Q: A tyrosine stands on a helix of the target, Stage 0 sporulation protein A homolog from Eubacteriales, and a 75-residue minibinder is modelled against it.

The target sequence is: MKNQIVIVEDDKEIREGVEIYLRSQGYTVFQAENGKEGLAIIEREKIDLAIVDIMMPGMDGITMTMRLREKYEFPVIMLSAKSEEVDKVMGLNIGADDYVTKPFTPMELMARVNSQLRRYNRFQEALNKKRRKGKILYDRRAGGQ

The starting binder is: SAEEKLKRKMEKAYVEAVKEAIEKEGYEFTPEIRKTAKIHFRMIWRLFGPRTPGFLEILYQAFLFLLAILLKALQ

Backbone model:
């Protein structure tokens, strides 16, 4: 199945540009202009990774990430204007998996997305394997009939 | 402003470079590809801008990356 990504970024040029690269990698992409829209998408769609700008009008990326972490564990990559903001946000331990400082190249961002999804997909596959092993063991005990 | 004039000039040159590269490989330069090239240039300009050290090198590498994506999609 295709991984589904949401990009939460109020800057149209960055948001649309990032979508081009994500779609070129075969991902399904959703766009949100703020944290409230981002959360609404996450509630409706099976999201496998979120790219979230820290600074947005309305609900900022920090608040959005804290709220989504109440229910979801998929990777979150934060976009930041300054490295010192990253240090402060990391100290808050809001549950983000990676941070990317602006300016960034599309190649850099794509590499981080791919890395996070490889780990996430391996984790999901490991969980599925445990469920299959548990089912096989249970079926073996029942199937002794 | 002078920076806005530069942006428009460089955007036009960037889009033309994409057109030339696509047509050199034997593909049609469609309105969709033109739009994609414009969006891509504007993102790079927004993230970096002309005062970033090595901006032209950054733009050239981004161009090569976009071109690889476009040509793969056309094949």
């Amino acid at each position: 199945m295709k991984n589904q990504i949401v990009i939460v970024e109020d800057d149209k040029e960055i948001r649309e540009g990032v979508e081009i690269y994500l779609r070129s990698q075969g991902y399904t992409v959703f766009q949100a202009e703020n944290g409230k829209e981002g959360l609404a998408i996450i509630e409706r769609e099976k999201i496998d990774l979120a790219i979230v700008d820290i600074m947005m009008p309305g609900m900022d990326g920090i608040t959005m990430t804290m709220r989504l972490r109440e229910k979801y564990e998929f990777p979150v990559i934060m976009l930041s204007a300054k490295s010192e903001e990253v240090d402060k946000v990391m100290g808050l331990n809001i549950g983000a998996d990676d941070y990317v400082t602006k300016p960034f190249t599309p190649m850099e961002l794509m590499a981080r997305v791919n890395s996070q999804l490889r780990r996430y997909n391996r984790f999901q596959e490991a969980l599925n394997k445990k469920r299959r092993k548990g089912k096989i063991l249970y079926d073996r005990r029942a199937g002794g009939q | 402003s002078a920076e806005e004039k530069l942006k428009r000039k460089m955007e036009k040159a960037y889009v033309e470079a994409v057109k030339e590269a696509i047509e050199k490989e034997g593909y049609e330069f469609t309105p969709e590809i033109r739009k994609t090239a414009k969006i891509h240039f504007r993102m790079i300009w927004r993230l970096f801008g002309p005062r970033t050290p090595g901006f032209l090198e950054i733009l050239y590498q981004a161009f090569l990356f976009l071109l690889a994506i476009l040509l793969k999609a056309l094949q």

How do they meet?

A: All the structures and outcomes here are computed predictions, not measurements. That tyrosine is the target's Tyr21. The binder's second helix lies along the target helix carrying it and reaches the target loop around Pro103 and Phe104. The binder's third helix also meets Tyr21. Each variant is an edit to the parent, the best binder so far, and is compared with it.

Q: What does editing threonine 52 to tyrosine do?

A: Thr52, in a binder loop, has no steady target contact. The variant comes out ahead in the prediction and becomes the parent. Tyr52 rests against the target's Pro103, so the larger side chain probably extends the interface.

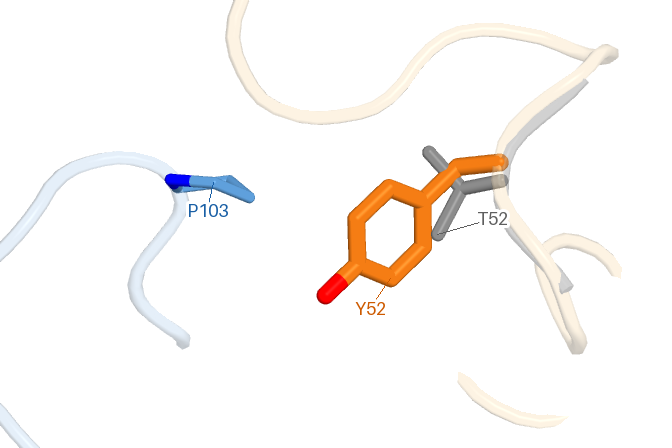
Threonine 52 to tyrosine beside target Pro103, with the old side chain gray, the new one orange and the target blue. Dashes in these pictures mark polar contacts in a single prediction; the discussion ignores those that don't recur across predictions.

Q: And lysine 12 to glutamate?

A: Lys12, on the binder's first helix, makes no lasting contact with the target. The prediction is about level, so the parent stays. Glu12 makes none either, which may be why reversing the charge matters little.

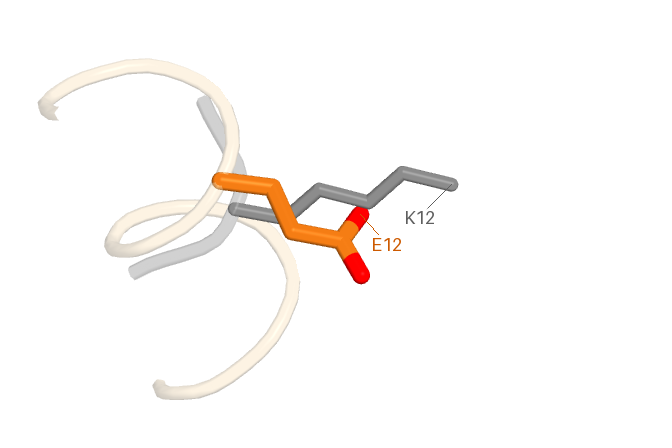
Lysine 12 to glutamate, with no target residue near enough to draw.

Q: What about isoleucine 39 to leucine?

A: Ile39, on the second helix, lies against the target's Glu16 and Ile20. This variant is inferior by the score. Leu39 keeps Ile20 but loses Glu16, suggesting that where the side chain branches matters even at equal size.

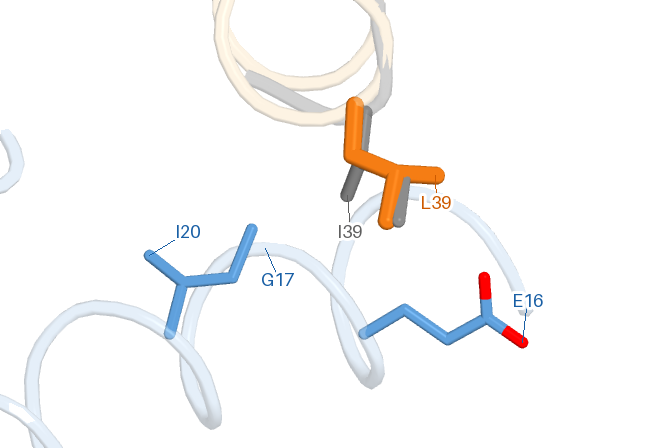
Isoleucine 39 to leucine, with target Glu16, Gly17 and Ile20.

Q: How does leucine 47 to valine fare?

A: In the parent, Leu47 on the second helix touches the target's Ile14, Pro103 and Phe104. Valine comes out far behind in the prediction. It loses Phe104, although the binder's Met43 picks up that contact. Valine is probably too short to fill this hydrophobic space.

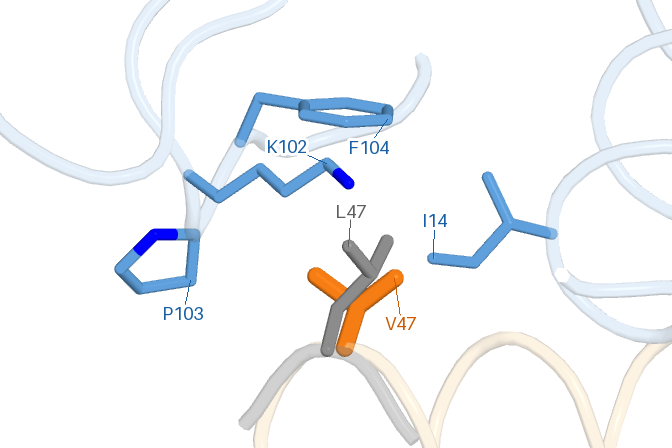
Leucine 47 to valine, with target Ile14, Lys102, Pro103 and Phe104.

Q: What happens with tyrosine 52 to alanine?

A: Tyr52 leans on the target's Pro103. The variant comes out behind in the prediction, so tyrosine stays. Ala52 has no steady partner, and the binder's Leu47 also loses Pro103. A methyl group seems too small to reach the proline.

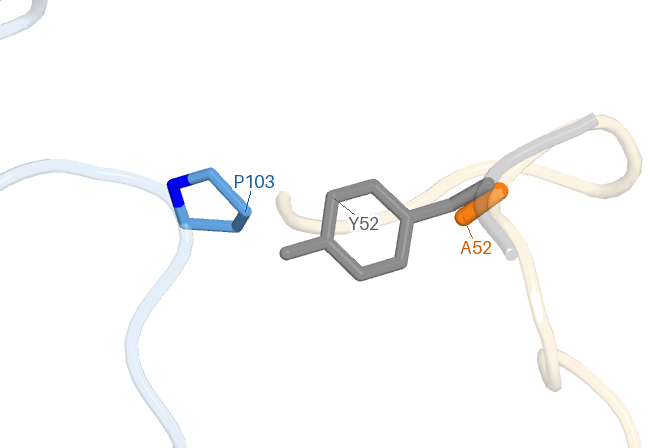
Tyrosine 52 to alanine beside target Pro103.

Q: And histidine 40 to asparagine?

A: His40, on the second helix, presses against the target's Tyr21 and hydrogen-bonds to it. The variant is superior by the score and becomes the parent. Asn40 keeps the hydrogen bond without the packing, so a compact amide may satisfy the tyrosine with less crowding.

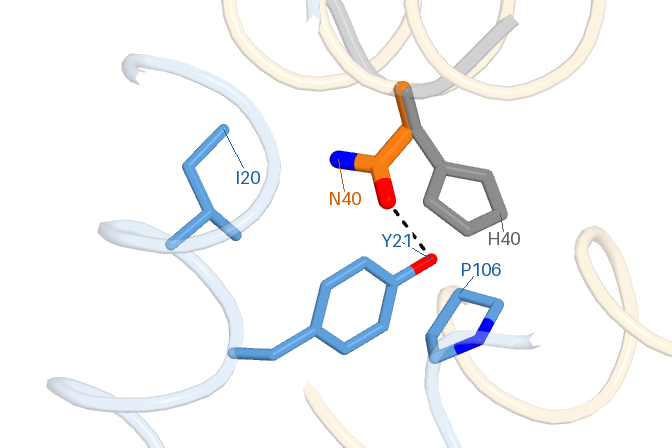
Histidine 40 to asparagine, with target Ile20, Tyr21 and Pro106.

Q: What comes of phenylalanine 65 to glutamate?

A: Phe65, on the third helix, contacts the target's Tyr21, Pro106 and Met107. Glutamate comes out ahead in the prediction and is carried forward. Glu65 still touches Tyr21 and Met107 and adds a hydrogen bond to Tyr21. Elsewhere, the binder's Met43 gains target Pro106, while its Leu47 loses Pro103. Pairing a carboxylate with the tyrosine hydroxyl plausibly outweighs losing the ring.

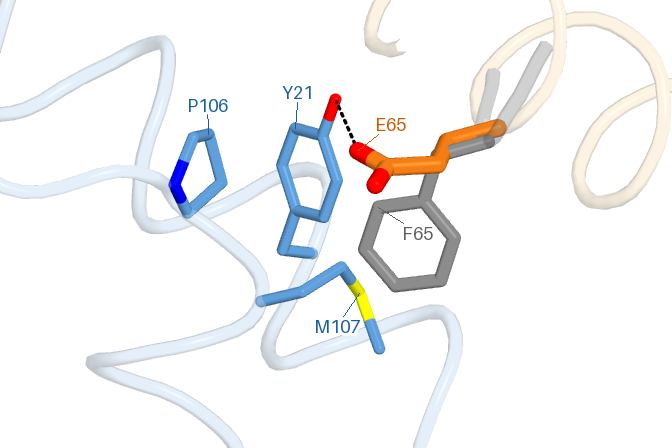
Phenylalanine 65 to glutamate, with target Tyr21, Pro106 and Met107.

Q: How about threonine 36 to valine?

A: Thr36, on the second helix, sits against the target's Ile20. The variant roughly ties by the score and is not kept. Val36 touches the same residue, so the threonine hydroxyl appears dispensable.

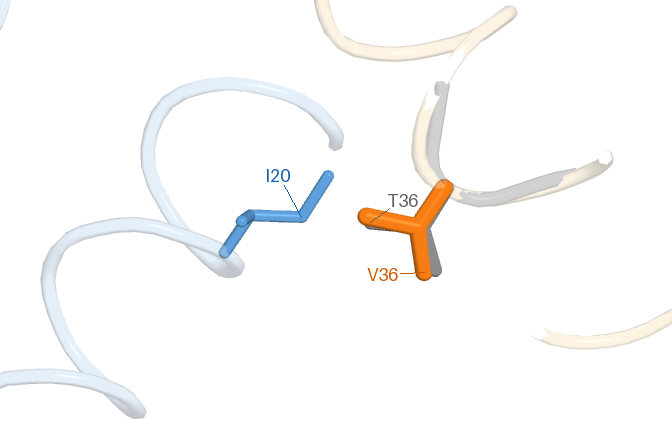
Threonine 36 to valine beside target Ile20.

Q: And threonine 36 to isoleucine?

A: Thr36 again starts with only the target's Ile20. The prediction hardly moves, and threonine stays. Ile36 keeps that contact and the binder's Leu47 regains target Pro103, but extra hydrophobic bulk here seems to add little.

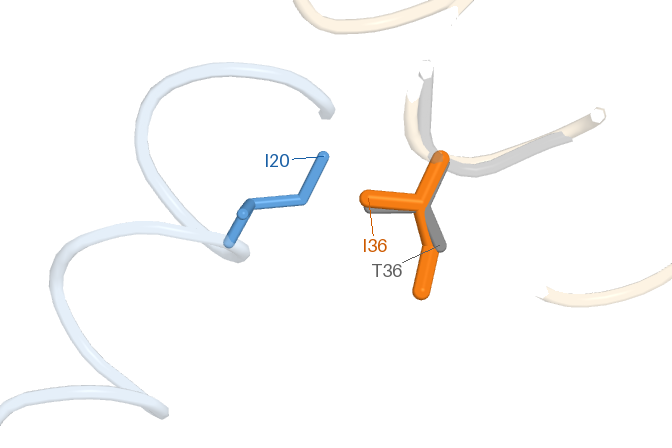
Threonine 36 to isoleucine beside target Ile20.

Q: What does phenylalanine 48 to valine do?

A: Phe48, on the second helix, spreads across the target's Pro103, Phe104 and Thr105. By the score, the variant is far inferior. Val48 reaches only Pro103. The binder's Ile58 gains Thr105, but its Glu65 loses the hydrogen bond to target Tyr21. The broad ring probably both covers the loop and helps seat the binder.

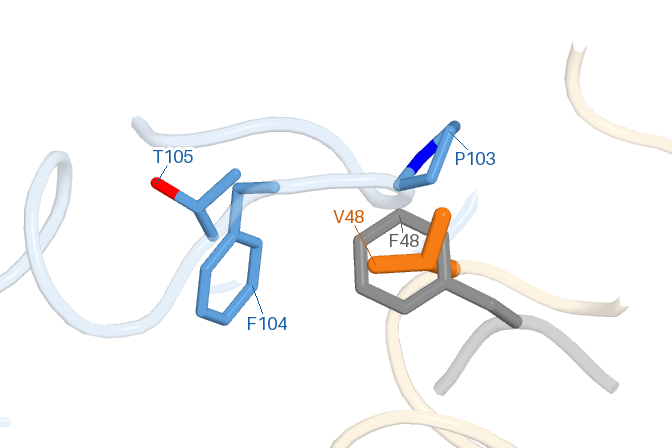
Phenylalanine 48 to valine, with target Pro103, Phe104 and Thr105.

Q: What about arginine 46 to asparagine?

A: Arg46, on the second helix, touches the target's Asp11, Glu13 and Ile14, forming a salt bridge with Asp11. The variant comes out about even, leaving the parent unchanged. Asn46 hydrogen-bonds to Asp11 and still meets Glu13 and Ile14, which apparently makes up for the salt bridge.

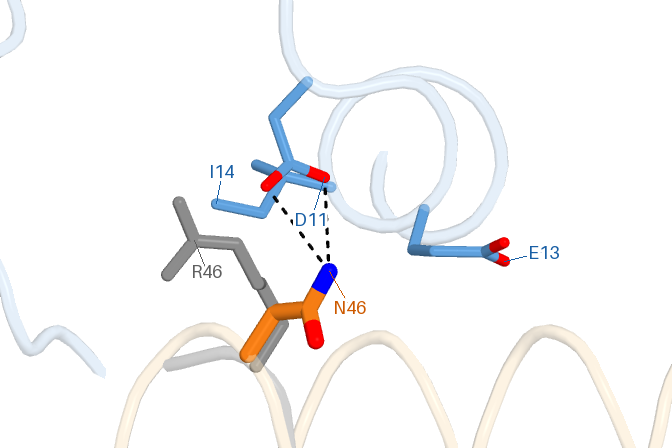
Arginine 46 to asparagine, with target Asp11, Glu13 and Ile14.

Q: How does methionine 43 to arginine turn out?

A: Met43, on the second helix, nestles among the target's Gly17, Val18, Tyr21 and Pro106. Arginine comes out far behind in the prediction. The binder can no longer be placed reliably, so there are no new contacts to read. A likely cause is the cost of burying a charge in a largely nonpolar hollow.

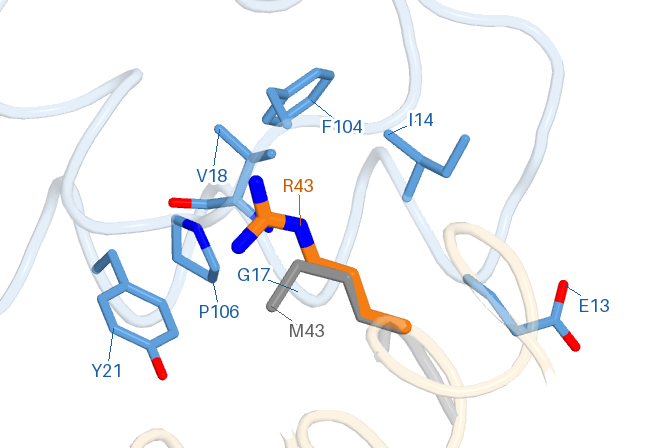
Methionine 43 to arginine, overlaid on the parent's pose, with target residues including Gly17, Val18, Tyr21 and Pro106.

Q: And arginine 46 to glutamine?

A: Arg46 pairs with the target's Asp11 and lies along Glu13 and Ile14. The score is much the same, and arginine remains. Gln46 touches the same residues and hydrogen-bonds to Asp11, again suggesting that a neutral donor can serve here.

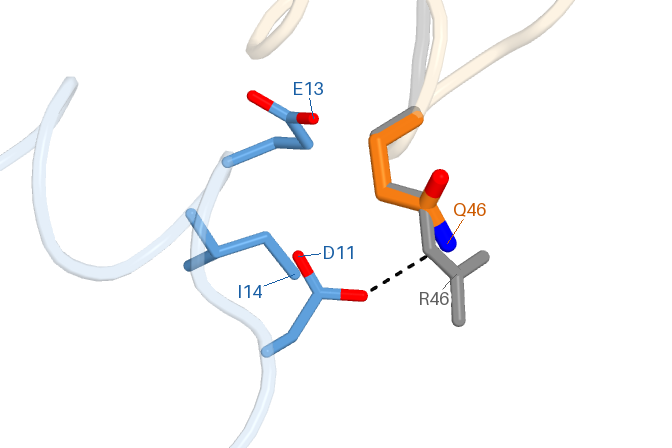
Arginine 46 to glutamine, with target Asp11, Glu13 and Ile14.

Q: What happens with leucine 47 to tryptophan?

A: Leu47 now contacts the target's Ile14 and Phe104. This variant is inferior by a wide margin in the score. Trp47 keeps both, adds target Lys102 and Pro103, and hydrogen-bonds to the Phe104 backbone, while the binder's Met43 gains Ile14. However, its Glu65 loses both its packing and its hydrogen bond with target Tyr21. The bulky ring may shift the binder, gaining local contacts at the expense of the overall fit.

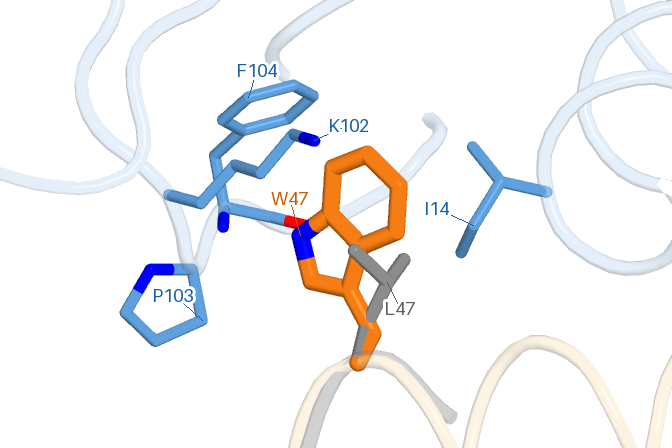
Leucine 47 to tryptophan, with target Ile14, Lys102, Pro103 and Phe104.

Q: How about isoleucine 69 to glycine?

A: Ile69, on the third helix, rests on the target's Tyr21 and Ser24. Glycine comes out behind in the prediction. It holds neither contact, and the binder's Glu65 also lets go of Tyr21, though its Leu47 regains target Pro103. Removing the side chain probably loosens the packing around the tyrosine, and glycine may also weaken the helix.

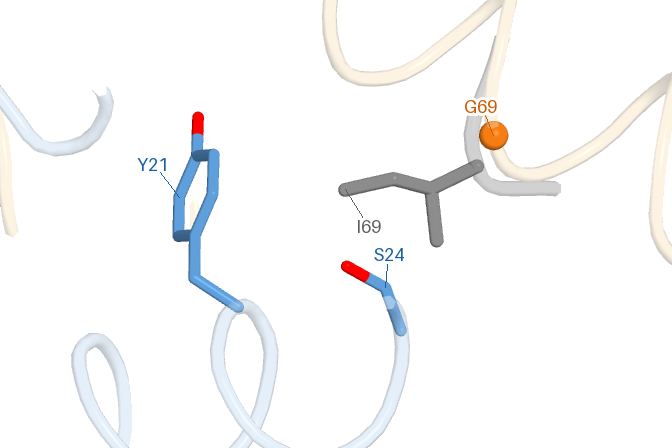
Isoleucine 69 to glycine, with target Tyr21 and Ser24.

Q: What comes of methionine 43 to isoleucine?

A: Met43 occupies the space between the target's Gly17, Val18, Tyr21 and Pro106. The variant is far inferior by the score, and no trustworthy arrangement of the complex emerges. Hydrophobicity alone seems insufficient: the hollow probably suits methionine's slim, flexible chain better than a shorter, branched one.

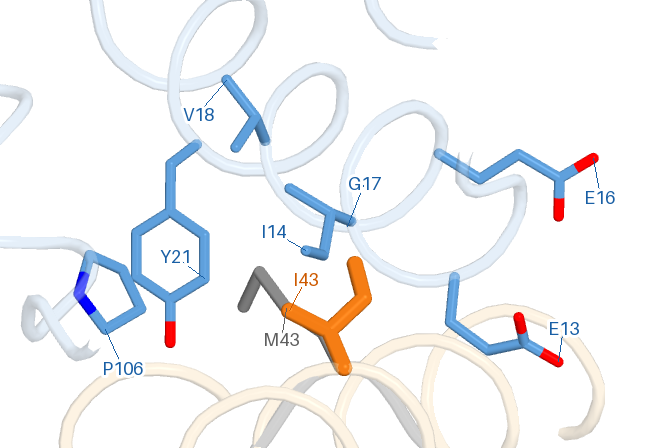
Methionine 43 to isoleucine, overlaid on the parent's pose, with target residues including Gly17, Val18, Tyr21 and Pro106.

Q: And tyrosine 52 to histidine?

A: Tyr52 lies against the target's Pro103. The variant comes out about level, so tyrosine is retained. His52 only grazes Pro103, while the binder's Leu47 regains it. A smaller ring may be enough, though the contacts do not fully explain the tie.

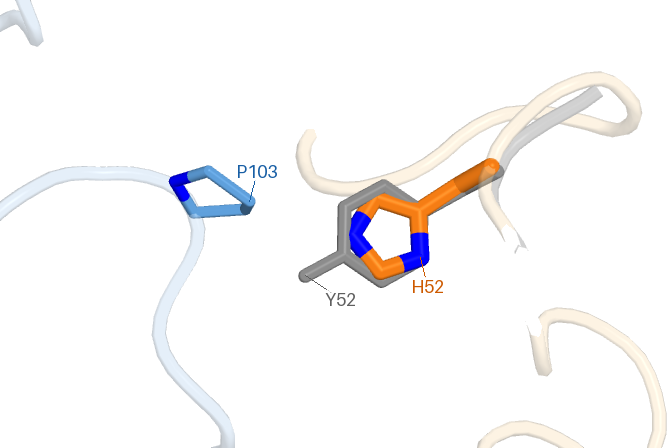
Tyrosine 52 to histidine beside target Pro103.

Q: What does isoleucine 44 to valine do?

A: Ile44, on the second helix, touches the target's Pro106. Little separates the variant from the parent by the score, and the parent stays. Val44 has no steady target contact, perhaps tolerated because the binder's Met43 also covers Pro106.

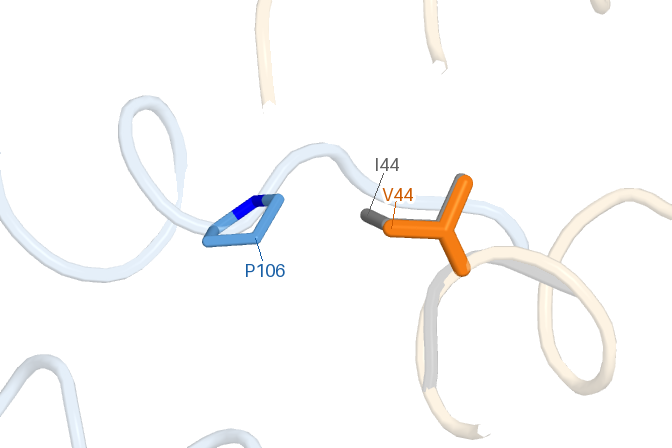
Isoleucine 44 to valine beside target Pro106.

Q: Which design is best overall?

A: It is the one combining threonine 52 to tyrosine, histidine 40 to asparagine and phenylalanine 65 to glutamate. It comes out far ahead of the starting binder in the prediction, with a confidently modelled interface.

Its sequence is: SAEEKLKRKMEKAYVEAVKEAIEKEGYEFTPEIRKTAKINFRMIWRLFGPRYPGFLEILYQAFLELLAILLKALQ

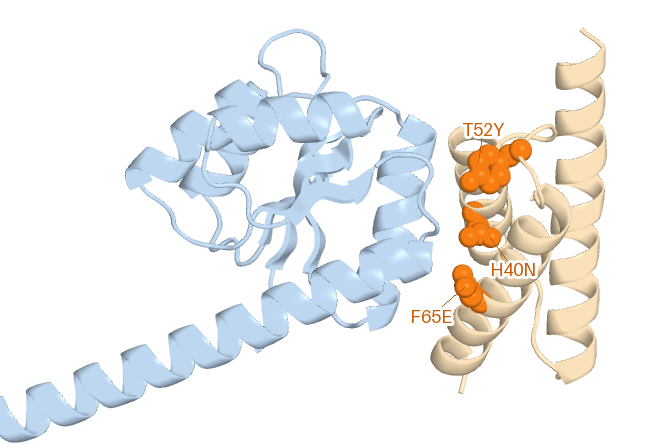
The whole final complex, with the target pale blue, the binder pale orange and side chains that differ from the start as orange spheres.

Q: What does this target want from a binder?

A: The predictions favor a closely fitted nonpolar core on the binder's second helix: flexible Met43 over the target's Gly17, medium-sized Leu47 between its Ile14 and Phe104, and aromatic Phe48 across its loop from Pro103 to Thr105. Around the target's Tyr21, they favor hydrogen-bonding partners, the binder's Asn40 and Glu65, with Ile69 packed alongside. Isoleucine is preferred to leucine at binder position 39, and a ring at position 52 appears useful near the target's Pro103.

There is more freedom elsewhere on the binder. Position 46 accepts arginine or a neutral amide facing the target's Asp11, position 36 takes threonine, valine or isoleucine, and position 44 tolerates valine. The edits to avoid most are a charged or branched replacement at 43, a shorter or much bulkier side chain at 47, and a small one at 48. Stripping back 52 or 69 also weakens predicted binding.